# Shaping a minibinder against a Microbulbifer DUF3168 protein

The surface this binder covers spans two helices of the target, a DUF3168 domain-containing protein from Microbulbifer, and continues onto an adjoining loop and short strand. The binder, a 77-residue miniprotein, meets it with its first and fourth helices.

Target sequence: MIEQSLTTWLRALGATSVRPLFLQVDDAMPGITYTPVAERSSLGIDGTPDTQVSQIQIDVWALSYNDVKSLAQSVMDLNGFAGDFSGLHVGLVEAARNFEDFDAETRRYRVSIDLTIYS

Starting binder: MSEFMLRLAQRLIEAAREEGNEAGARAIEQAKRDYANDPSKEKGEELLRTARRAFPDAENEPEVAAVIMLLEYAVNN

Co-folded model of the target and the binder:
């Protein structure tokens, strides 16, 4: 399943906490949340072989601006990846920065990144 | 890509030390320094070889295996 592989990748990049959707208040920082947005088969106009396309929003959270930017850059460095990982064949990973903000209530910085994984 | 390689190497150094593998950590540190001073494919390949030697059972450590696979990707691209 792509979520298990994704969680492993995100921990390998340096995330201390990796959670779907949201982090708990006591989760150790830096943390990453992932939110599956869409999953579909990509079929060509001529009925070419399908590719599974997974669109996932990645939010990187940290207590300092430098930490959040550093981990976010590591996620962005997945852009262009292709290969086999844990039994999952990945044809391409696309990564694009979406936005940055600061959550005043938790005092955490966030960088949001959109991943598209063709597998 | 050279900064990505250095971050991956640092992750492996940390993993080796968490496992008590100081010899592996020091070997990766040296290979990382060599790559930082000369970010060539040859030095990247030596870093990858050093990482594999330090983690001969990486298949049983999914996060380490992931870092090594990303390192291989970075060396070859």
């Amino acid at each position: 399943m792509i979520e298990q592989s994704l969680t492993t990748w995100l921990r390998a990049l340096g995330a201390t906490s990796v959670r779907p959707l949201f982090l708990q208040v006591d989760d150790a920082m830096p943390g990453i949340t992932y939110t599956p947005v869409a999953e579909r088969s990509s079929l060509g106009i001529d009925g070419t072989p399908d590719t599974q396309v997974s669109q996932i929003q990645i939010d990187v959270w940290a207590l300092s601006y430098n930490d959040v930017k550093s981990l976010a850059q590591s996620v962005m460095d997945l852009n262009g990846f292709a290969g086999d990982f844990s039994g999952l064949h990945v044809g391409l990973v696309e990564a694009a920065r979406n936005f940055e903000d600061f959550d005043a209530e938790t005092r955490r910085y966030r960088v949001s990144i959109d991943l598209t994984i063709y597998s | 890509m050279s900064e990505f390689m250095l971050r991956l190497a640092q992750r492996l150094i940390e993993a080796a030390r968490e496992e008590g593998n100081e010899a592996g950590a020091r070997a990766i540190e040296q290979a990382k320094r060599d790559y930082a001073n000369d970010p060539s494919k040859e030095k990247g390949e030596e870093l990858l070889r050093t990482a594999r030697r330090a983690f001969p059972d990486a298949e049983n450590e999914p996060e380490v295996a992931a870092v090594i696979m990303l390192l291989e990707y970075a060396v070859n691209n």

Every structure and binding outcome here is computed, not measured. Each design is compared with the parent sequence, meaning the best one so far.

## Design 1: L70A

Binder L70, on helix 4, rests against target F81. Relative to the parent sequence, L70A weakens the predicted association, and no reliable pose emerges. Alanine is probably too short to reach this greasy patch, so leucine stays.

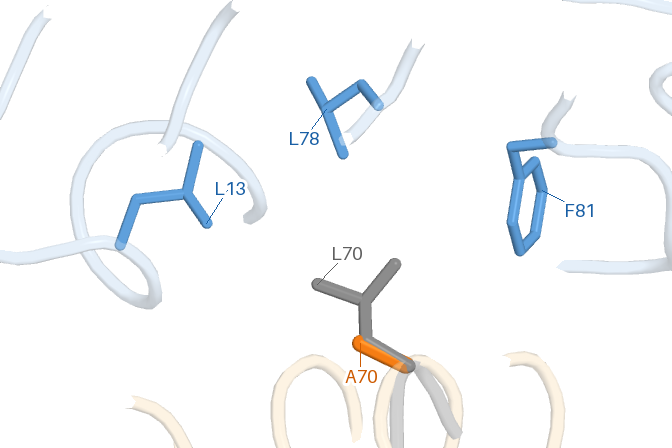
L70A laid onto the parent's pose near target L13, L78 and F81, with the old side chain gray, the new one orange and target residues blue. Only one of the repeated predictions is pictured each time, with dashes for its possible hydrogen bonds; a bond that most other predictions lack is treated as absent in the text.

## Design 2: Y73F

Binder Y73, also on helix 4, lies against target G80 and F81 and hydrogen-bonds to the F81 backbone. When Y73F is modeled, the complex is stabilized.

The ring keeps its packing without the hydrogen bond, while binder M69 gains contact with target W9. The hydroxyl may not have repaid the cost of shedding its water. Y73F joins the parent sequence.

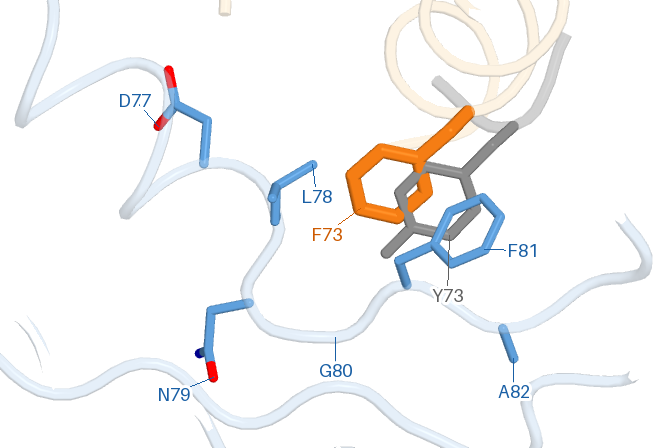
Y73F beside target L78, G80 and F81.

## Design 3: A15L and A65Q

Binder A15, on helix 1, has no lasting target contact, and A65, on helix 4, grazes target F85. Together, the mutations greatly boost predicted affinity, and both carry forward.

L15 remains away from the target, and Q65 only brushes target S86. Elsewhere, binder M1, F4 and R7 gain packing against target D77, L78 and L13, respectively, while binder R11 loses contacts. Helix 1 may sit differently, but neither mutation can be credited alone.

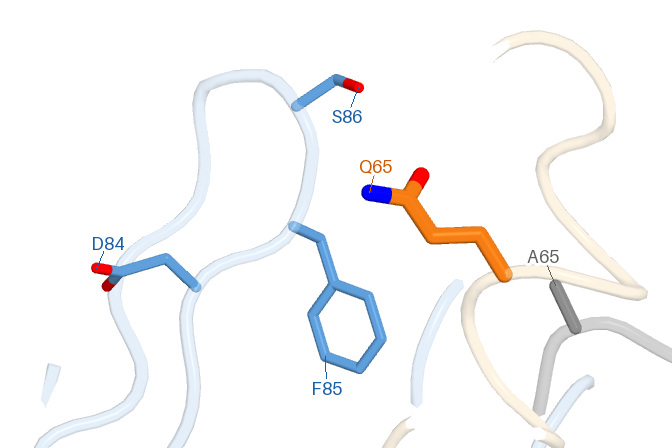
A65Q near target D84, F85 and S86.

## Design 4: F4A and M69P

On helix 1, binder F4 covers target L13, S74, D77 and L78. On helix 4, M69 lies along target G83, D84 and F85. This pair probably impairs binding, so the parent stands.

A4 loses L13, though its backbone hydrogen-bonds to D77, and P69 touches target F81 instead of the strand. Proline tends to distort helices and alanine covers little surface, so either could be responsible.

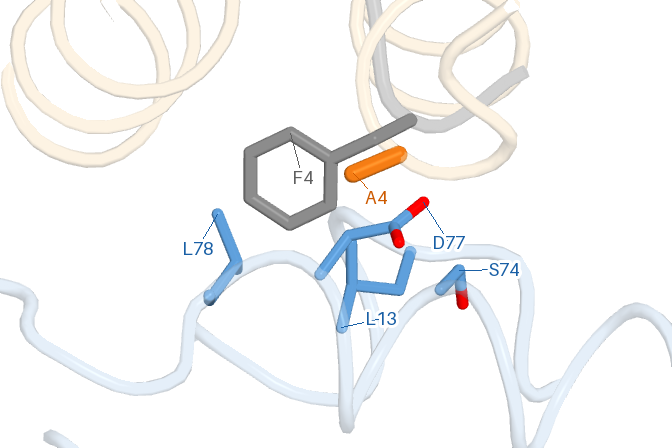
F4A beside target L13, S74, D77 and L78.

## Design 5: E59D

Binder E59 sits in a loop with no persistent target contact. If E59D is introduced, the prediction is essentially no change in binding.

D59 also stays clear of the target, and shortening an acid away from the interface plausibly matters little. The parent keeps E59.

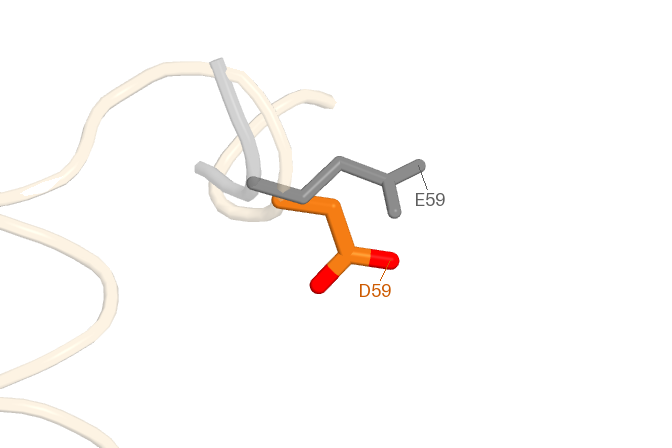
E59D, with no target residue close enough to draw.

## Design 6: F4G and R7F

Alongside F4's patch, binder R7 packs against target L13 and L71 and hydrogen-bonds to S70, S74 and the L13 backbone. The F4G/R7F variant is predicted to engage the target far less strongly than the parent does, and is dropped.

It has no dependable pose. Glycine can loosen a helix, and phenylalanine cannot supply arginine's hydrogen bonds, so both may contribute.

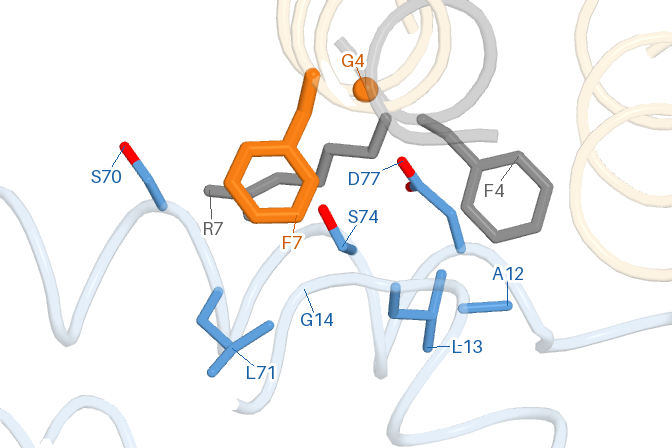
F4G and R7F near target L13, S70, L71, S74 and D77.

## Design 7: Q65N and F73N

Binder Q65 skims target S86, while F73 lies over target L78, G80 and F81. Relative to the parent sequence, the two asparagines sharply weaken the predicted association, and neither is kept.

The binder's placement becomes uncertain. Losing F73's broad nonpolar face seems the likelier cause, although Q65N is not tested separately.

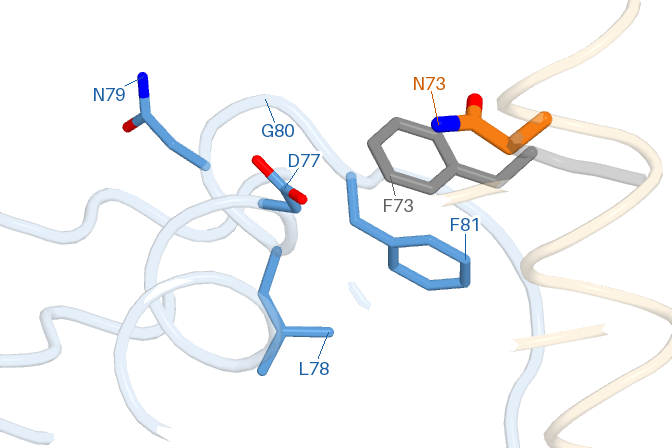
F73N beside target L78, G80 and F81.

## Design 8: M1N and L70F

At the binder's N-terminus, M1 touches target D77, while L70 now nestles among target W9, L78 and F81. When M1N and L70F are modeled, the complex is stabilized.

N1 hydrogen-bonds to D77, and F70 adds target L13 to leucine's partners. Binder R7 leaves L13 and forms a salt bridge with D77. Fuller hydrophobic packing and a polar partner for the acid could both help. The pair enters the parent sequence.

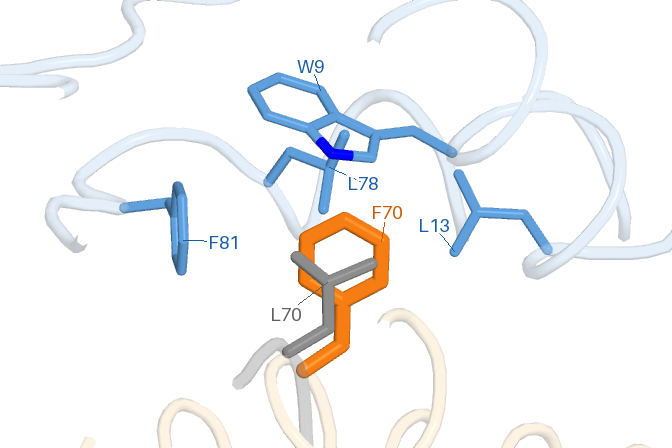
L70F among target W9, L13, L78 and F81.

## Design 9: F4Y and R11P

Binder F4 now contacts target L13, S74 and D77. Binder R11, further along helix 1, touches target A12 and hydrogen-bonds to the backbone of the target's own R11. These mutations severely compromise predicted affinity and are discarded.

Y4 retains only D77, P11 hardly reaches A12, and binder N1 loses its hydrogen bond. Proline may disrupt helix 1, though tyrosine's share is unknown.

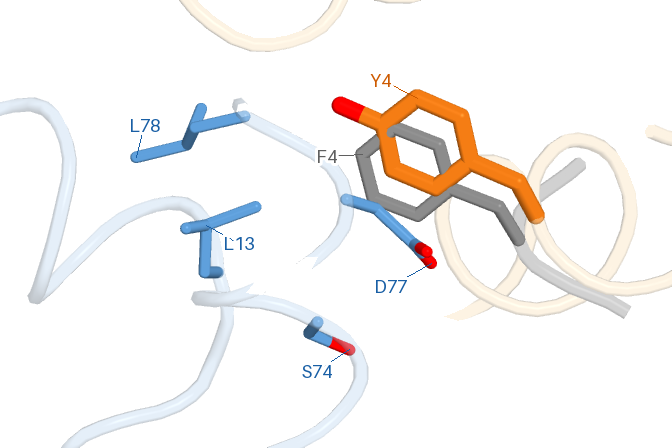
F4Y near target L13, S74, D77 and L78.

## Design 10: Q65E and V67I

On helix 4, binder Q65 now rests on target F85, and V67 on target A12. Q65E with V67I probably impairs binding, leaving the parent in place.

Both contacts survive, and E65 adds a hydrogen bond to target S86. However, binder R7 changes partners and loses its D77 salt bridge. The added charge or bulk may shift the binder, but the contacts do not settle the cause.

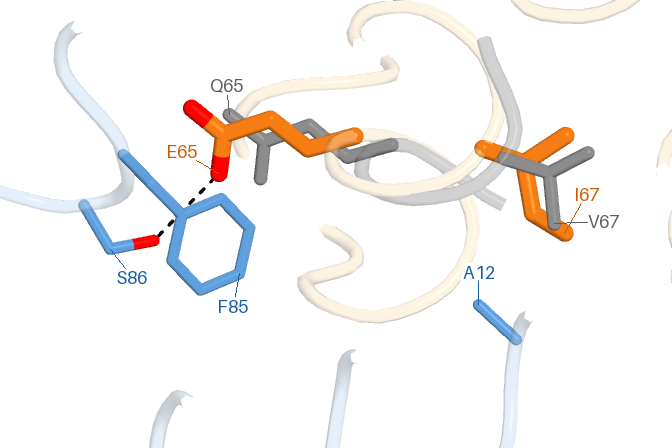
Q65E and V67I beside target A12, F85 and S86.

## Design 11: F4K and E63Q

Binder F4 spans target L13, S74 and D77, and E63, on helix 4, leans against target R11 and A12. If F4K and E63Q are introduced, predicted binding is about unchanged, so the parent is retained.

K4 touches only D77, while Q63 keeps glutamate's partners. Lysine's charge may suit the nearby acid, or the mutations may offset each other. Either way, a ring at position 4 appears dispensable in this combination.

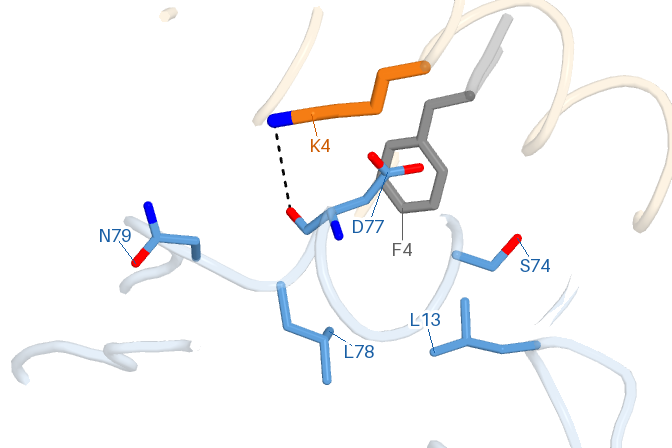
F4K near target L13, S74 and D77.

## Design 12: E63D

Here binder E63, which packs against target R11 and A12, is shortened by one carbon. The E63D variant is expected to engage the target less strongly than the parent does, and is set aside.

D63 forms a salt bridge with target R11 but gives up the packing. Since the equally long glutamine kept that packing, reach may matter more than charge.

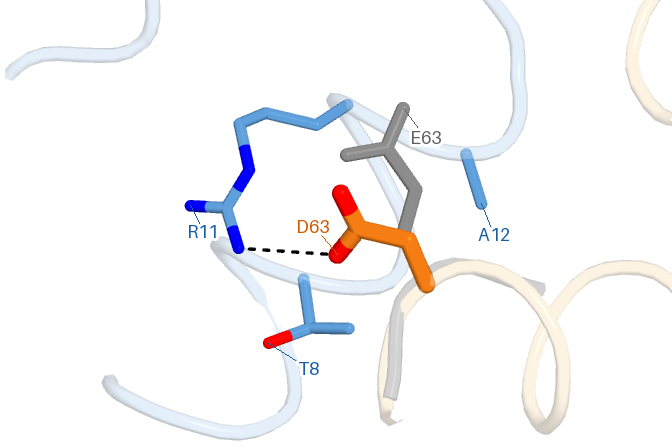
E63D beside target T8, R11 and A12.

## Design 13: R7D

Binder R7 touches target Q73, hydrogen-bonds to S74 and pairs with D77. Relative to the parent sequence, R7D weakens the predicted association.

D7 only grazes target S70 and S74. It is presumably too short to replace arginine's contacts, and it brings negative charge near D77. Arginine stays.

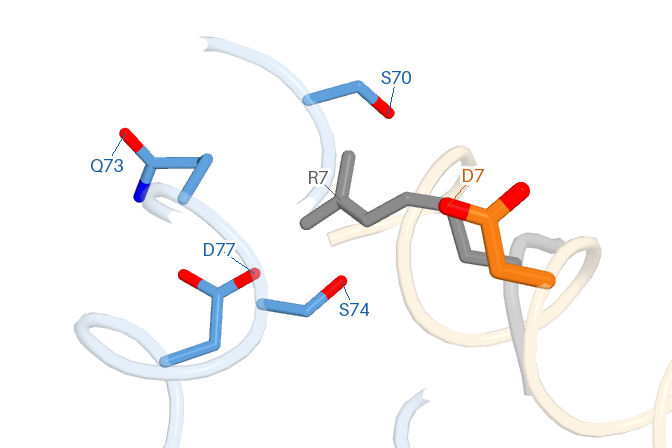
R7D near target S70, Q73, S74 and D77.

## Design 14: N1L and F4M

Binder N1 hydrogen-bonds to target D77, beside F4's contacts with target L13, S74 and D77. When N1L and F4M are modeled, the complex is greatly destabilized, and the pair is dropped.

M4 preserves phenylalanine's partners, but L1 can only pack against D77. Binder R7 also loses its bonds to D77 and S74. Depriving the acid of polar partners may explain the drop, though neither mutation is isolated.

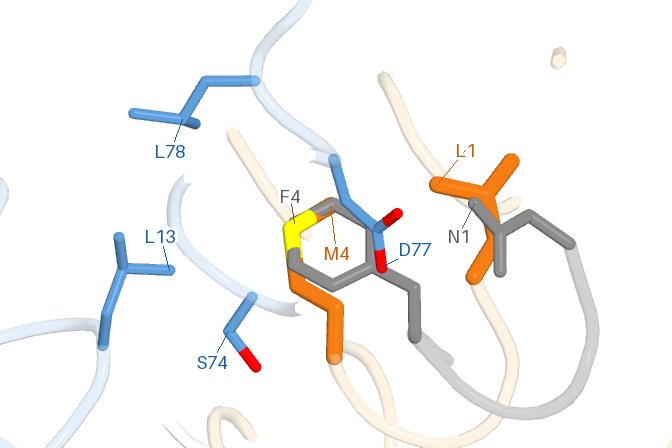
N1L and F4M beside target L13, S74, D77 and L78.

## Design 15: F70H

Binder F70 sits among target W9, L13, L78 and F81. The F70H mutation badly compromises predicted affinity, and no trustworthy pose remains.

Histidine's polar ring probably fits these oily surroundings poorly. Together with L70A, this suggests the site needs both bulk and hydrophobicity. F70 stays.

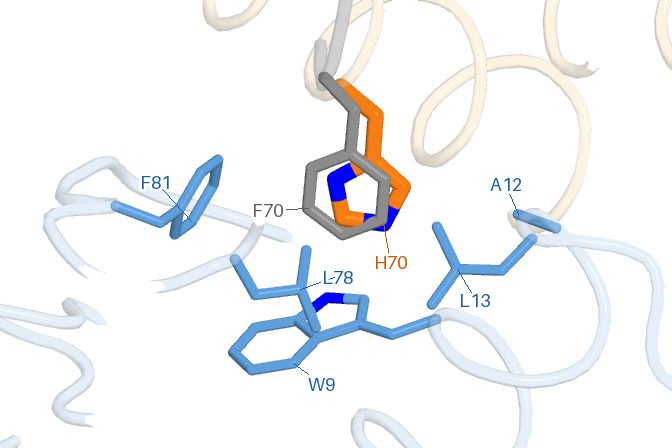
F70H among target W9, A12, L13, L78 and F81.

## Design 16: R11K and M69Y

Binder R11 contacts target A12 and the backbone of target R11, while M69 touches target W9, F81 and F85. R11K with M69Y probably impairs binding, so neither is adopted.

K11 reproduces arginine's contacts. Y69 keeps F85 and hydrogen-bonds to the target D84 backbone, but leaves W9 and F81. Flexible methionine may fit between these aromatics better, although lysine could also contribute.

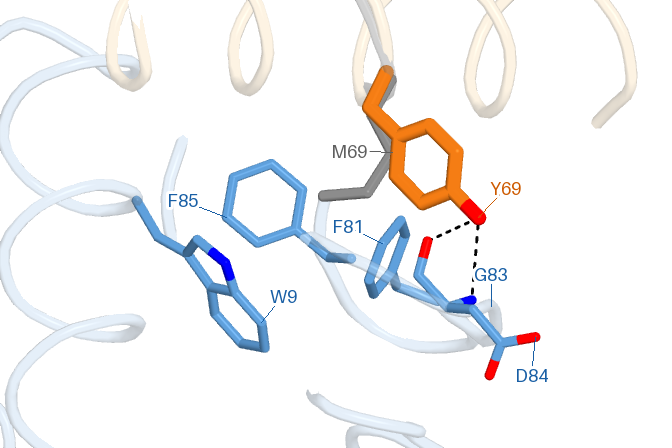
M69Y near target W9, F81, D84 and F85.

## What this target wants from a binder

The best overall is design 8, carrying M1N, A15L, A65Q, L70F and Y73F. Its interface is confidently modeled, and its predicted binding is far better than the starting binder's.

Final binder: NSEFMLRLAQRLIELAREEGNEAGARAIEQAKRDYANDPSKEKGEELLRTARRAFPDAENEPEVQAVIMFLEFAVNN

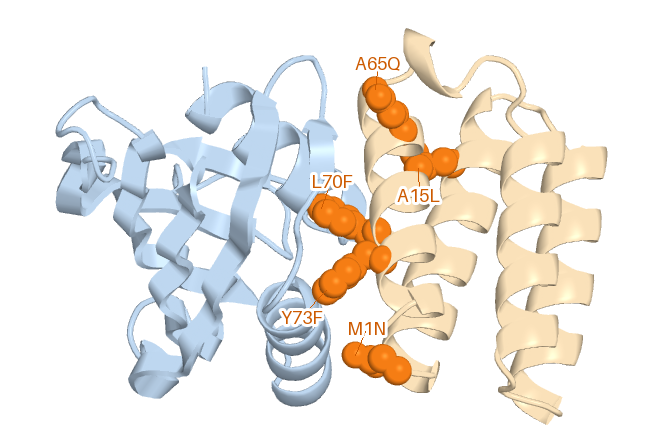
The final complex, with the target pale blue, the binder pale orange and side chains that differ from the start as orange spheres.

The predictions favor a hydrophobic face on binder helix 4. F70 fills the patch formed by target W9, L13, L78 and F81, F73 covers the adjoining loop, and M69 reaches W9, F81 and F85. Binder Q65 and A66 also rest on F85, while V67 meets target A12. Position 63 seems to need a side chain long enough to lie against target R11 and A12.

Around target S74 and D77, the predictions favor polar partners, supplied by binder R7 and N1. Binder F4 adds packing, although lysine is tolerated there alongside E63Q. L15 and Q65 are supported only as a pair.

The models argue against small or polar residues at binder position 70, aspartate at 7 or 63 and, less certainly, asparagine at 73 or proline and glycine in the contacting helices. An extra hydrogen bond or salt bridge does not by itself improve predicted binding, especially when packing is lost in exchange.